Designing a minibinder against the Ensifer BON domain-containing protein

Target sequence: MVLIAPDGGRPQERSADAAALLASIRCAVSSETTFDTGGLCFRLLGDVVIIEGVLRERDASDTIRRIAEEIAGAERVIVRIGCPLDLPEAK

Starting binder: SLVRKLMKEILAIAEKIGENDFKEEVKEIIKMLKKLSEKQLKRMSKYAKKMLKMHKEEGEPSEIFLLTMRNVIKYAARKGNN

A model of the two together, with the target as the first chain:
Amino acid sequence: MVLIAPDGGRPQERSADAAALLASIRCAVSSETTFDTGGLCFRLLGDVVIIEGVLRERDASDTIRRIAEEIAGAERVIVRIGCPLDLPEAK
Amino acid sequence: SLVRKLMKEILAIAEKIGENDFKEEVKEIIKMLKKLSEKQLKRMSKYAKKMLKMHKEEGEPSEIFLLTMRNVIKYAARKGNN
């Protein structure tokens, strides 16, 4: 089923929906965590939210992914957050 | 108190837009806010500061603010029910 119908007025709702999704995730992440998330970049690639940055908090990726997936939907979030403490630098 | 500020902002946006297209969205948002429990409203207060900042300080368009509010209210409601 293709639902593109503009129901109840939609002047620019599709691009605004994308921006609102990212804003919602940014809001939830910054509100639900105890560490600074201001260095994160949030963008949308198709239906997938991409969250990128470098944080010193170990396990931040799992926390942020869980929060974002509750808003964007399961499997619609990619987290690429580097942590210097977790870098797999063997050599 | 932050919830009241958020409702005032929503109503101000509705007046400024003045279009039937967004009046129903504003009514839905207000209806959802009025149905939140005390615990859900507390959670919503944590988000309200960030949302007001994005709108007023960062120049977020009013349409994005309204849709963000809808999403965040849904998120807050789900957490309170679980």
């Amino acid at each position: 089923m293709v639902l593109i119908a503009p129901d109840g007025g939609r002047p620019q709702e599709r691009s605004a929906d994308a921006a609102a999704l990212l804003a919602s995730i940014r809001c939830a992440v910054s509100s639900e965590t105890t560490f600074d998330t201001g260095g994160l970049c949030f963008r949308l690639l198709g239906d997938v939210v991409i969250i990128e940055g470098v944080l010193r908090e170990r396990d931040a990726s799992d926390t942020i992914r869980r929060i974002a997936e509750e808003i964007a939907g399961a499997e619609r979030v990619i987290v690429r957050i580097g942590c210097p403490l977790d870098l797999p630098e063997a050599k | 108190s932050l919830v009241r500020k958020l409702m005032k902002e929503i109503l101000a946006i509705a007046e400024k837009i003045g279009e039937n297209d967004f009046k129903e969205e504003v009514k839905e948002i207000i209806k959802m806010l009025k149905k939140l429990s005390e615990k859900q409203l507390k959670r919503m207060s944590k988000y309200a500061k960030k949302m007001l900042k994005m709108h007023k300080e960062e120049g977020e368009p009013s349409e994005i603010f309204l849709l963000t509010m809808r999403n965040v209210i849904k998120y807050a409601a789900r957490k309170g029910n679980n």

All structures and binding effects described here were calculated, and only experiments could confirm them.

1. The first mutant, I64K, replaced a binder isoleucine that rested on target Ala16, Ala19 and Ala20. It was predicted to bind worse than the start, which remained the working design. No reliable binding pose emerged; these alanines probably offered little to compensate for burying a charge.

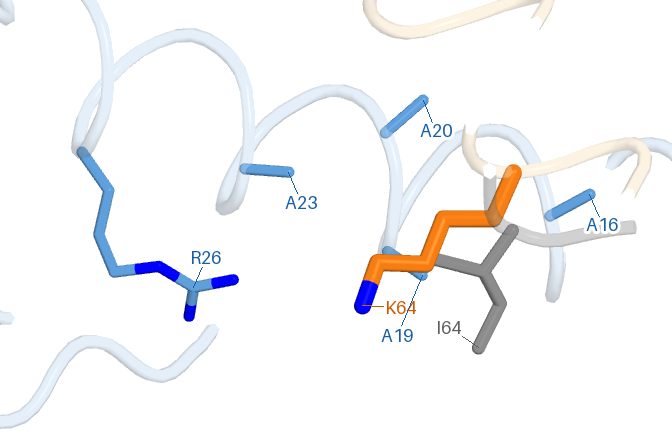
I64K near target Ala16, Ala19 and Ala20, with the old side chain gray, the new one orange and target residues blue. The close-ups each come from a single predicted structure, whose polar contacts are dashed; the text goes by what most predictions agree on, which may be fewer bonds.

2. I64K was next combined with T68I and R78I. Besides Ile64 on the alanine patch, this altered Thr68, which lay against target Ala23 and Ser24, and Arg78, which hydrogen-bonded to the backbone of target Glu70. The modelled interaction got weaker. The binder's placement was uncertain, leaving each replacement's share unclear.

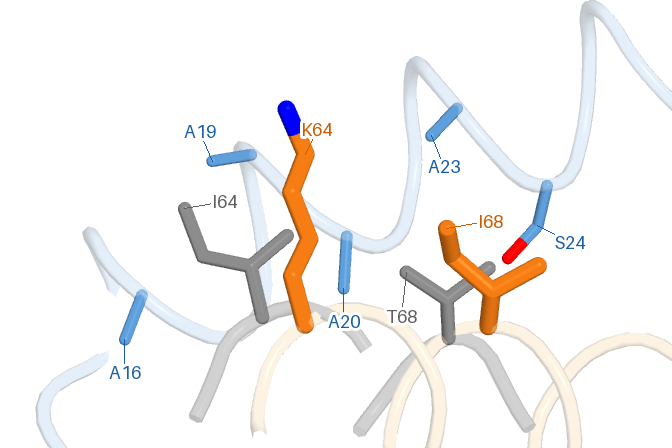
T68I and I64K beside target Ala16, Ala19, Ala20, Ala23 and Ser24.

3. N71S shortened an asparagine that hydrogen-bonded to target Ser24. Predicted binding was far worse. There was no dependable pose to inspect, but serine may have been too short to maintain that bond.

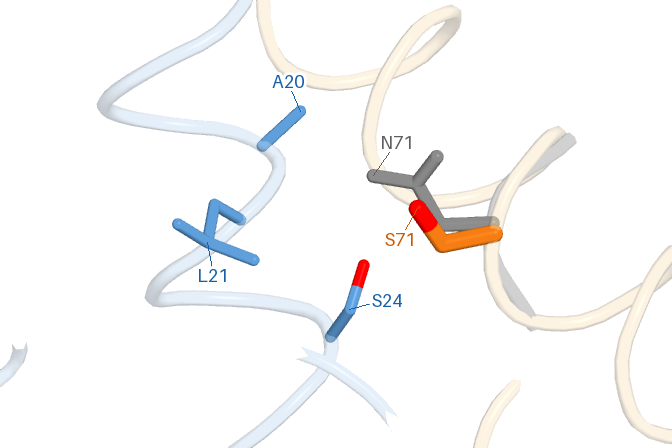
N71S overlaid on the earlier design's pose, near target Ala20, Leu21 and Ser24.

4. K50Q and E63H replaced a lysine lying against target Cys27 and a glutamate grazing target Gln12 and Ala16. The modelled interaction got stronger, and this mutant became the working design. Gln50 kept the Cys27 contact and added packing and a hydrogen bond with target Ser30, while His63 only brushed the target. Binder Tyr75 also gained hydrogen bonds to target Glu32 and Glu70. Glutamine's amide plausibly suited the serine hydroxyl, though neither replacement was tested alone.

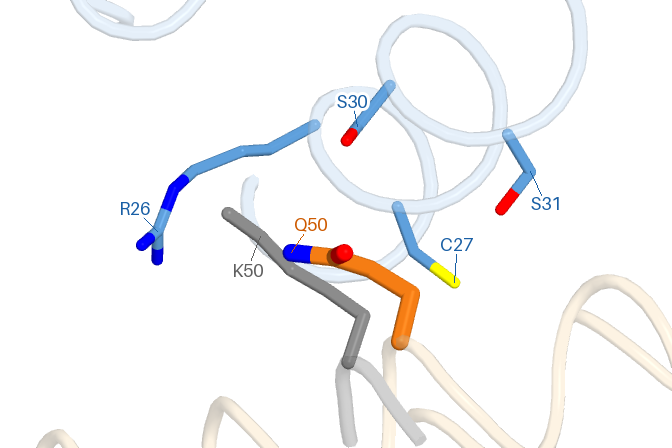
K50Q with target Arg26, Cys27, Ser30 and Ser31.

5. T68W put tryptophan where threonine had met target Ala23 and Ser24. This mutant was predicted to bind much worse. It could not be placed reliably, perhaps because the large ring did not fit between closely apposed helices.

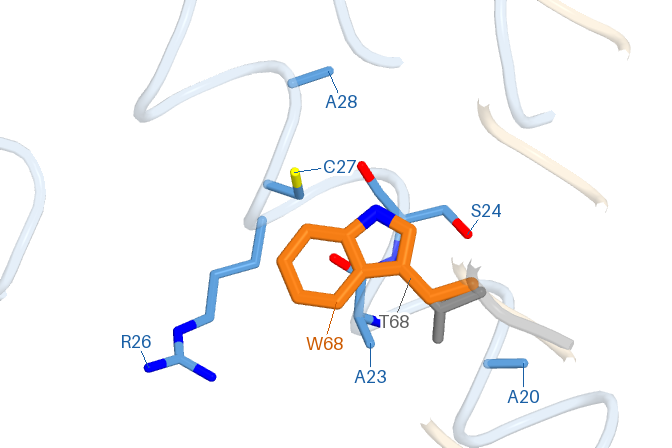
T68W superimposed on the earlier design's pose, around target Ala23 and Ser24.

6. K46N exchanged a lysine that leaned on target Ser31. The modelled interaction was essentially unchanged, and the replacement was not kept. Asn46 scarcely reached Ser31, suggesting that the lysine's packing had contributed little.

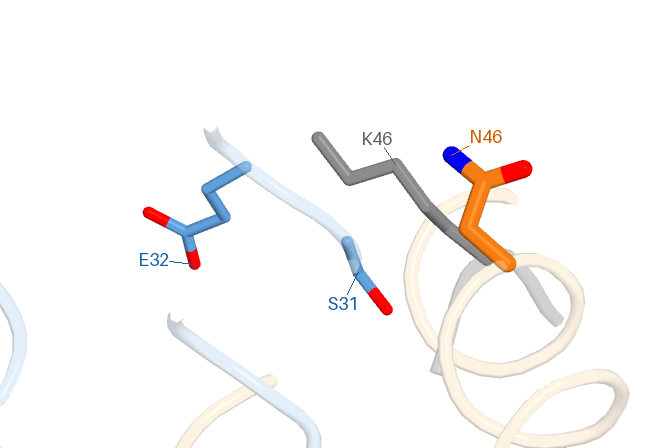
K46N beside target Ser31 and Glu32.

7. Y47R and L67F came together. Tyr47 had covered target Cys27, Ala28, Ser31 and Glu32, hydrogen-bonding to the last, while Leu67 sat on target Ala16 and Ala20. The modelled interaction became far weaker. No convincing pose remained; lost aromatic packing, crowding by phenylalanine, or both could have been responsible.

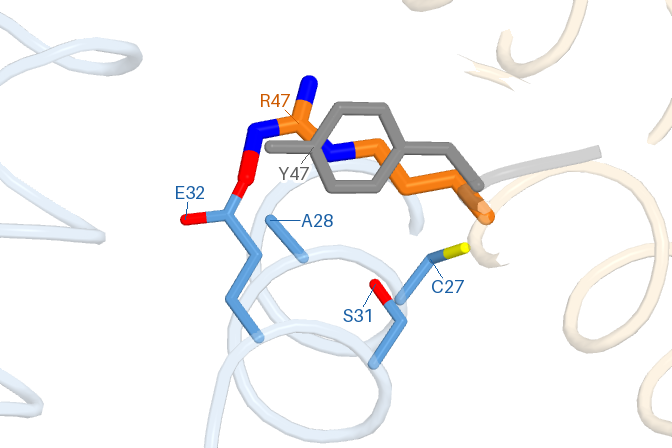
Y47R with target Cys27, Ala28, Ser31 and Glu32.

8. E58D, L67Y and T68R changed the glutamate salt-bridged to target Arg26, the leucine on target Ala16 and Ala20, and the threonine on target Ala23 and Ser24. The prediction was for much worse binding. The geometry was unresolved, but aspartate shortens the reach to Arg26, and the two larger residues may have crowded the target helix.

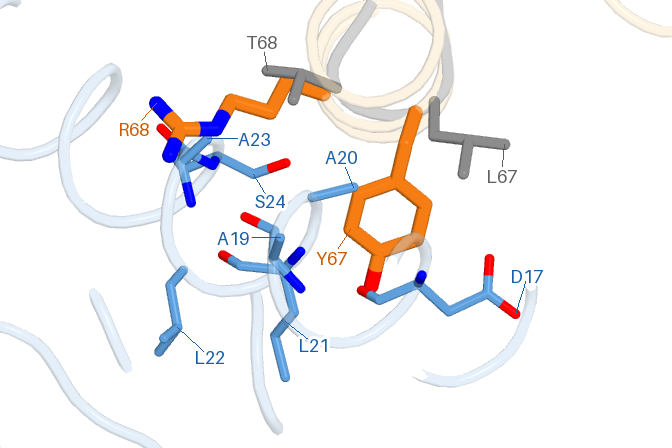
L67Y and T68R laid over the earlier design's pose, near target Ala20, Ala23 and Ser24.

9. I64K, L67S and R78I replaced both aliphatic residues on the target's alanine patch, along with the arginine bonded to the backbone of target Glu70. The modelled interaction weakened sharply. No trustworthy pose resulted, possibly because polar side chains now faced the patch's methyl groups.

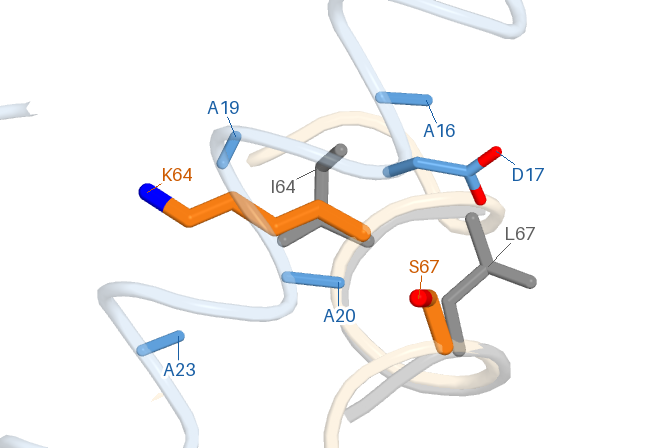
I64K and L67S overlaid on the earlier design's pose, by target Ala16, Ala19 and Ala20.

10. T68I and R78I replaced the threonine on target Ala23 and Ser24 and the arginine at target Glu70. Predicted binding was far worse. The pose was again uncertain, but the pair was evidently unfavorable even without I64K. Isoleucine can supply neither threonine's hydroxyl nor arginine's side-chain hydrogen bonds, and either loss might have mattered.

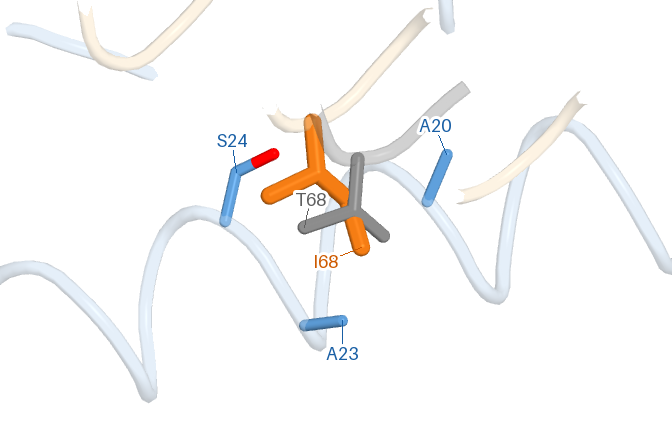
T68I near target Ala20, Ala23 and Ser24.

11. This mutant carried E60R, H63Y and Y75A. Glu60 had skimmed target Ala23, and His63 target Glu13 and Ala16, whereas Tyr75 contacted target Ala28, Glu32, Glu70 and Ile71, hydrogen-bonding to both glutamates. The modelled interaction got weaker. Tyr63 settled on Ala16, but Ala75 hardly reached the target, Arg60 approached the similarly charged target Arg26, and binder Gln50 lost its hydrogen bond. The missing ring and charge repulsion were both plausible causes.

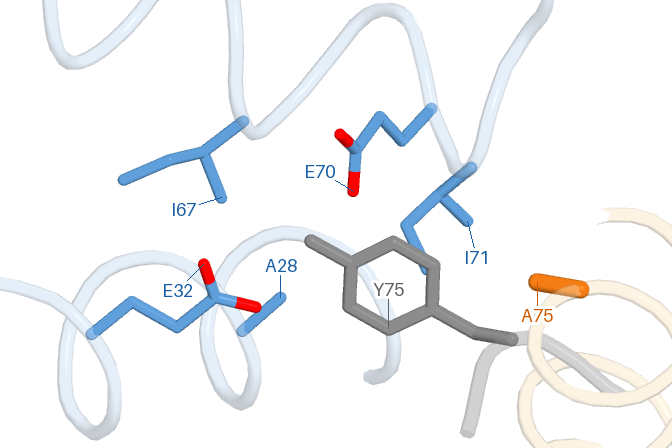
Y75A with target Ala28, Glu32, Ile67, Glu70 and Ile71.

12. E58L and H63E replaced the glutamate paired with target Arg26 and the histidine brushing target Glu13 and Ala16. The mutant was predicted to bind worse. Glu63 rested on Ala16, but Leu58 found no stable partner, and binder Arg78 and Lys79 lost their polar links to target Glu70. Leaving Arg26 without its countercharge may have contributed.

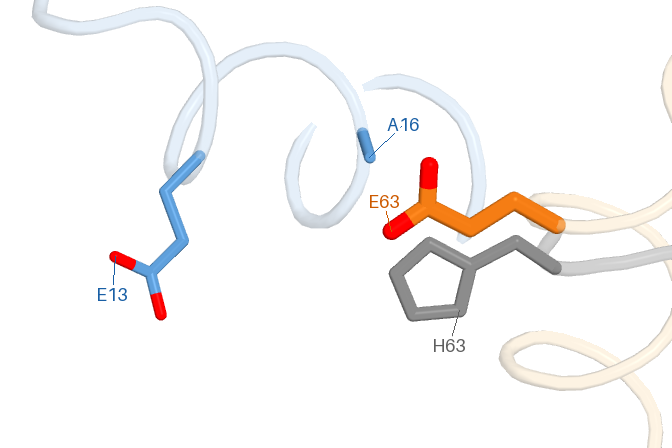
H63E beside target Glu13 and Ala16.

13. Y47A and E60R changed the tyrosine spanning target Cys27, Ala28, Ser31 and Glu32, and the loop glutamate grazing target Ala23. A weaker modelled interaction followed. Ala47 retained only Cys27, Arg60 made glancing contacts, and binder Gln50, Tyr75 and Arg78 lost hydrogen bonds. The tyrosine may have helped seat the wider interface, although its effect was not isolated.

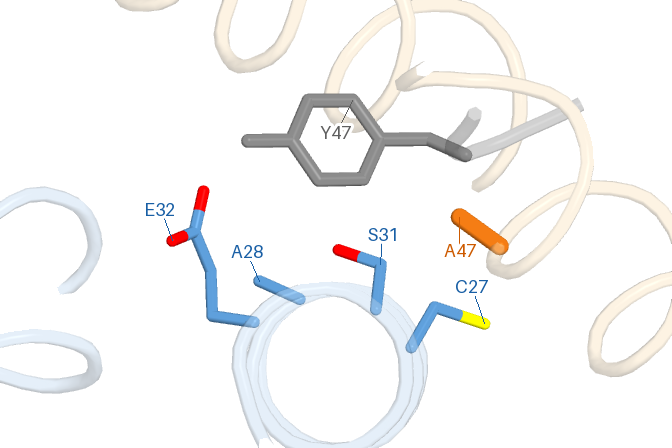
Y47A facing target Cys27, Ala28, Ser31 and Glu32.

14. V72L lengthened a valine that touched target Ser24. The mutant was predicted to bind far better and became the working design. Leu72 reached both Ser24 and target Cys27, probably filling space that valine had left empty. Binder Lys79 shifted onto target Glu32, while Tyr47 lost its Cys27 contact and Tyr75 and Lys79 lost polar links to target Glu70. The better fit apparently outweighed those losses.

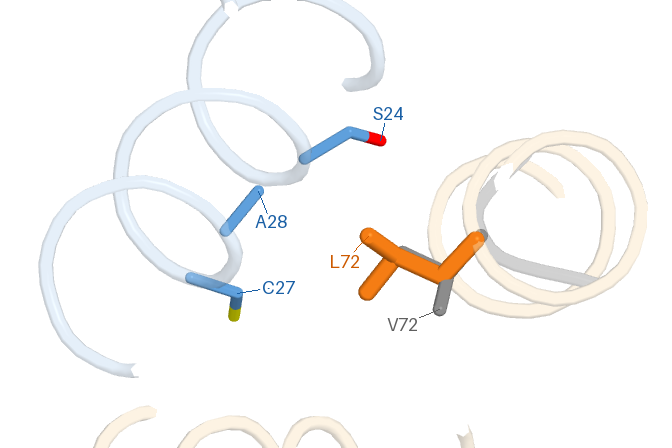
V72L with target Ser24, Cys27 and Ala28.

15. Y75R replaced the ring that lay on target Ala28, Glu32, Glu70 and Ile71 and hydrogen-bonded to Glu32. Predicted binding stayed about level, so tyrosine was retained. Arg75 formed salt bridges with both glutamates and still touched Ile71, but binder Thr68 lost contact with target Ser24 and Arg78 lost its hydrogen bond. The gains and losses seemed to cancel.

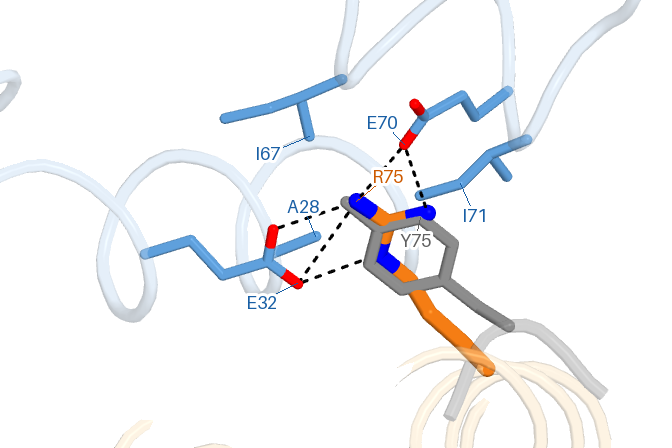
Y75R among target Ala28, Glu32, Glu70 and Ile71.

16. M51I, L67A and R78I were made together. Met51 had grazed target Cys27, Leu67 had covered target Ala16 and Ala20, and Arg78 had held target Glu70 through a backbone hydrogen bond and a salt bridge. The modelled interaction got much weaker. Ile51 and Ala67 made only marginal contact, Ile78 had no lasting partner, and binder Ile64 slipped off Ala16. New salt bridges from binder Arg43 and Lys46 to target Glu32 apparently could not compensate.

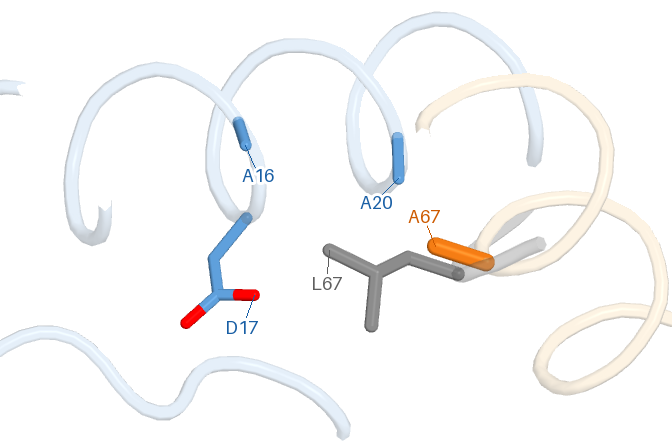
L67A near target Ala16, Asp17 and Ala20.

17. D21G, K46Y and E60L altered two loop residues without persistent target contacts, plus Lys46, which had a backbone hydrogen bond with target Ser31. This mutant was predicted to bind better, and all three replacements entered the working design. Tyr46 kept that bond, and neither loop position engaged the target. Binder Met51 gained packing on target Cys27, while Gln50 lost its hydrogen bond and Lys79 its packing on target Glu32. These contacts did not clearly explain the gain.

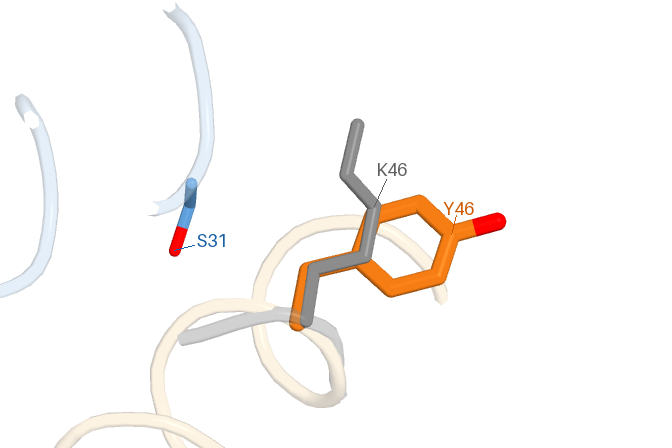
K46Y beside target Ser31.

18. Y47M, Q50T and I64M replaced the tyrosine on target Ala28, Ser31 and Glu32, the glutamine on target Cys27 and Ser30, and the isoleucine on the alanine patch. Predicted binding got worse. Met47 touched Cys27 and Ala28 but lacked the hydrogen bond to Glu32, Thr50 missed Ser30, and Met64 missed target Ala16. Several small losses may have added up, despite a new salt bridge from binder Arg43 to Glu32.

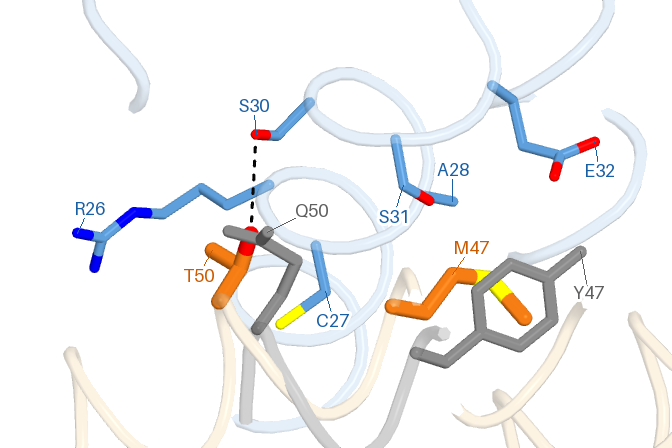
Y47M and Q50T with target Cys27, Ala28, Ser30, Ser31 and Glu32.

19. L67A and L72T shortened two leucines, one on target Ala16 and Ala20, the other on target Ser24 and Cys27. The modelled interaction was far weaker. Ala67 only skimmed Ala20, Thr72 kept just Ser24, and binder Met54 also lost Cys27. Thinner hydrophobic packing along the target helix was the likely reason.

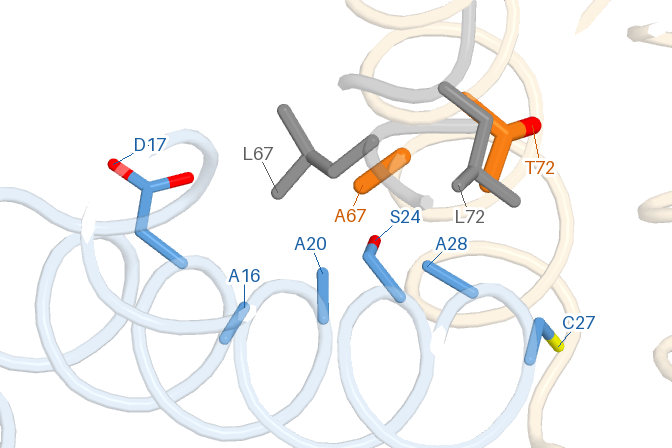
L72T and L67A along target Ala16, Ala20, Ser24 and Cys27.

The best design was mutant 17, which carried D21G, K46Y, K50Q, E60L, E63H and V72L and was predicted to bind far better than the start.

Final binder: SLVRKLMKEILAIAEKIGENGFKEEVKEIIKMLKKLSEKQLKRMSYYAKQMLKMHKEEGLPSHIFLLTMRNLIKYAARKGNN

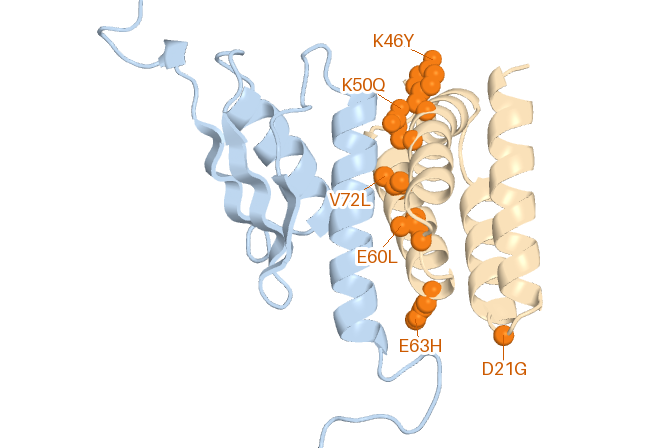
The final complex, with the target pale blue, the binder pale orange and side chains differing from the start as orange spheres.

The predictions favor a binder that fits closely against the small residues of this target's helix. Binder Ile64 and Leu67 supply aliphatic cover for the alanine patch, and Leu72, the clearest single gain, spans target Ser24 and Cys27. Between them, the models prefer a compact Thr68 and an Asn71 able to hydrogen-bond to Ser24.

Around this core, with support mostly from combined replacements, they favor binder Tyr47 at target Glu32, Gln50 at target Ser30, Glu58 opposite target Arg26 and Arg78 at target Glu70. Binder position 75 accepts tyrosine or arginine, both long enough to reach the target's glutamates, while position 46 appears tolerant. The predictions argue against lysine at 64, great bulk at 68 and serine at 71, and more tentatively against shrinking the interface leucines or trimming Tyr47 or Tyr75 to alanine.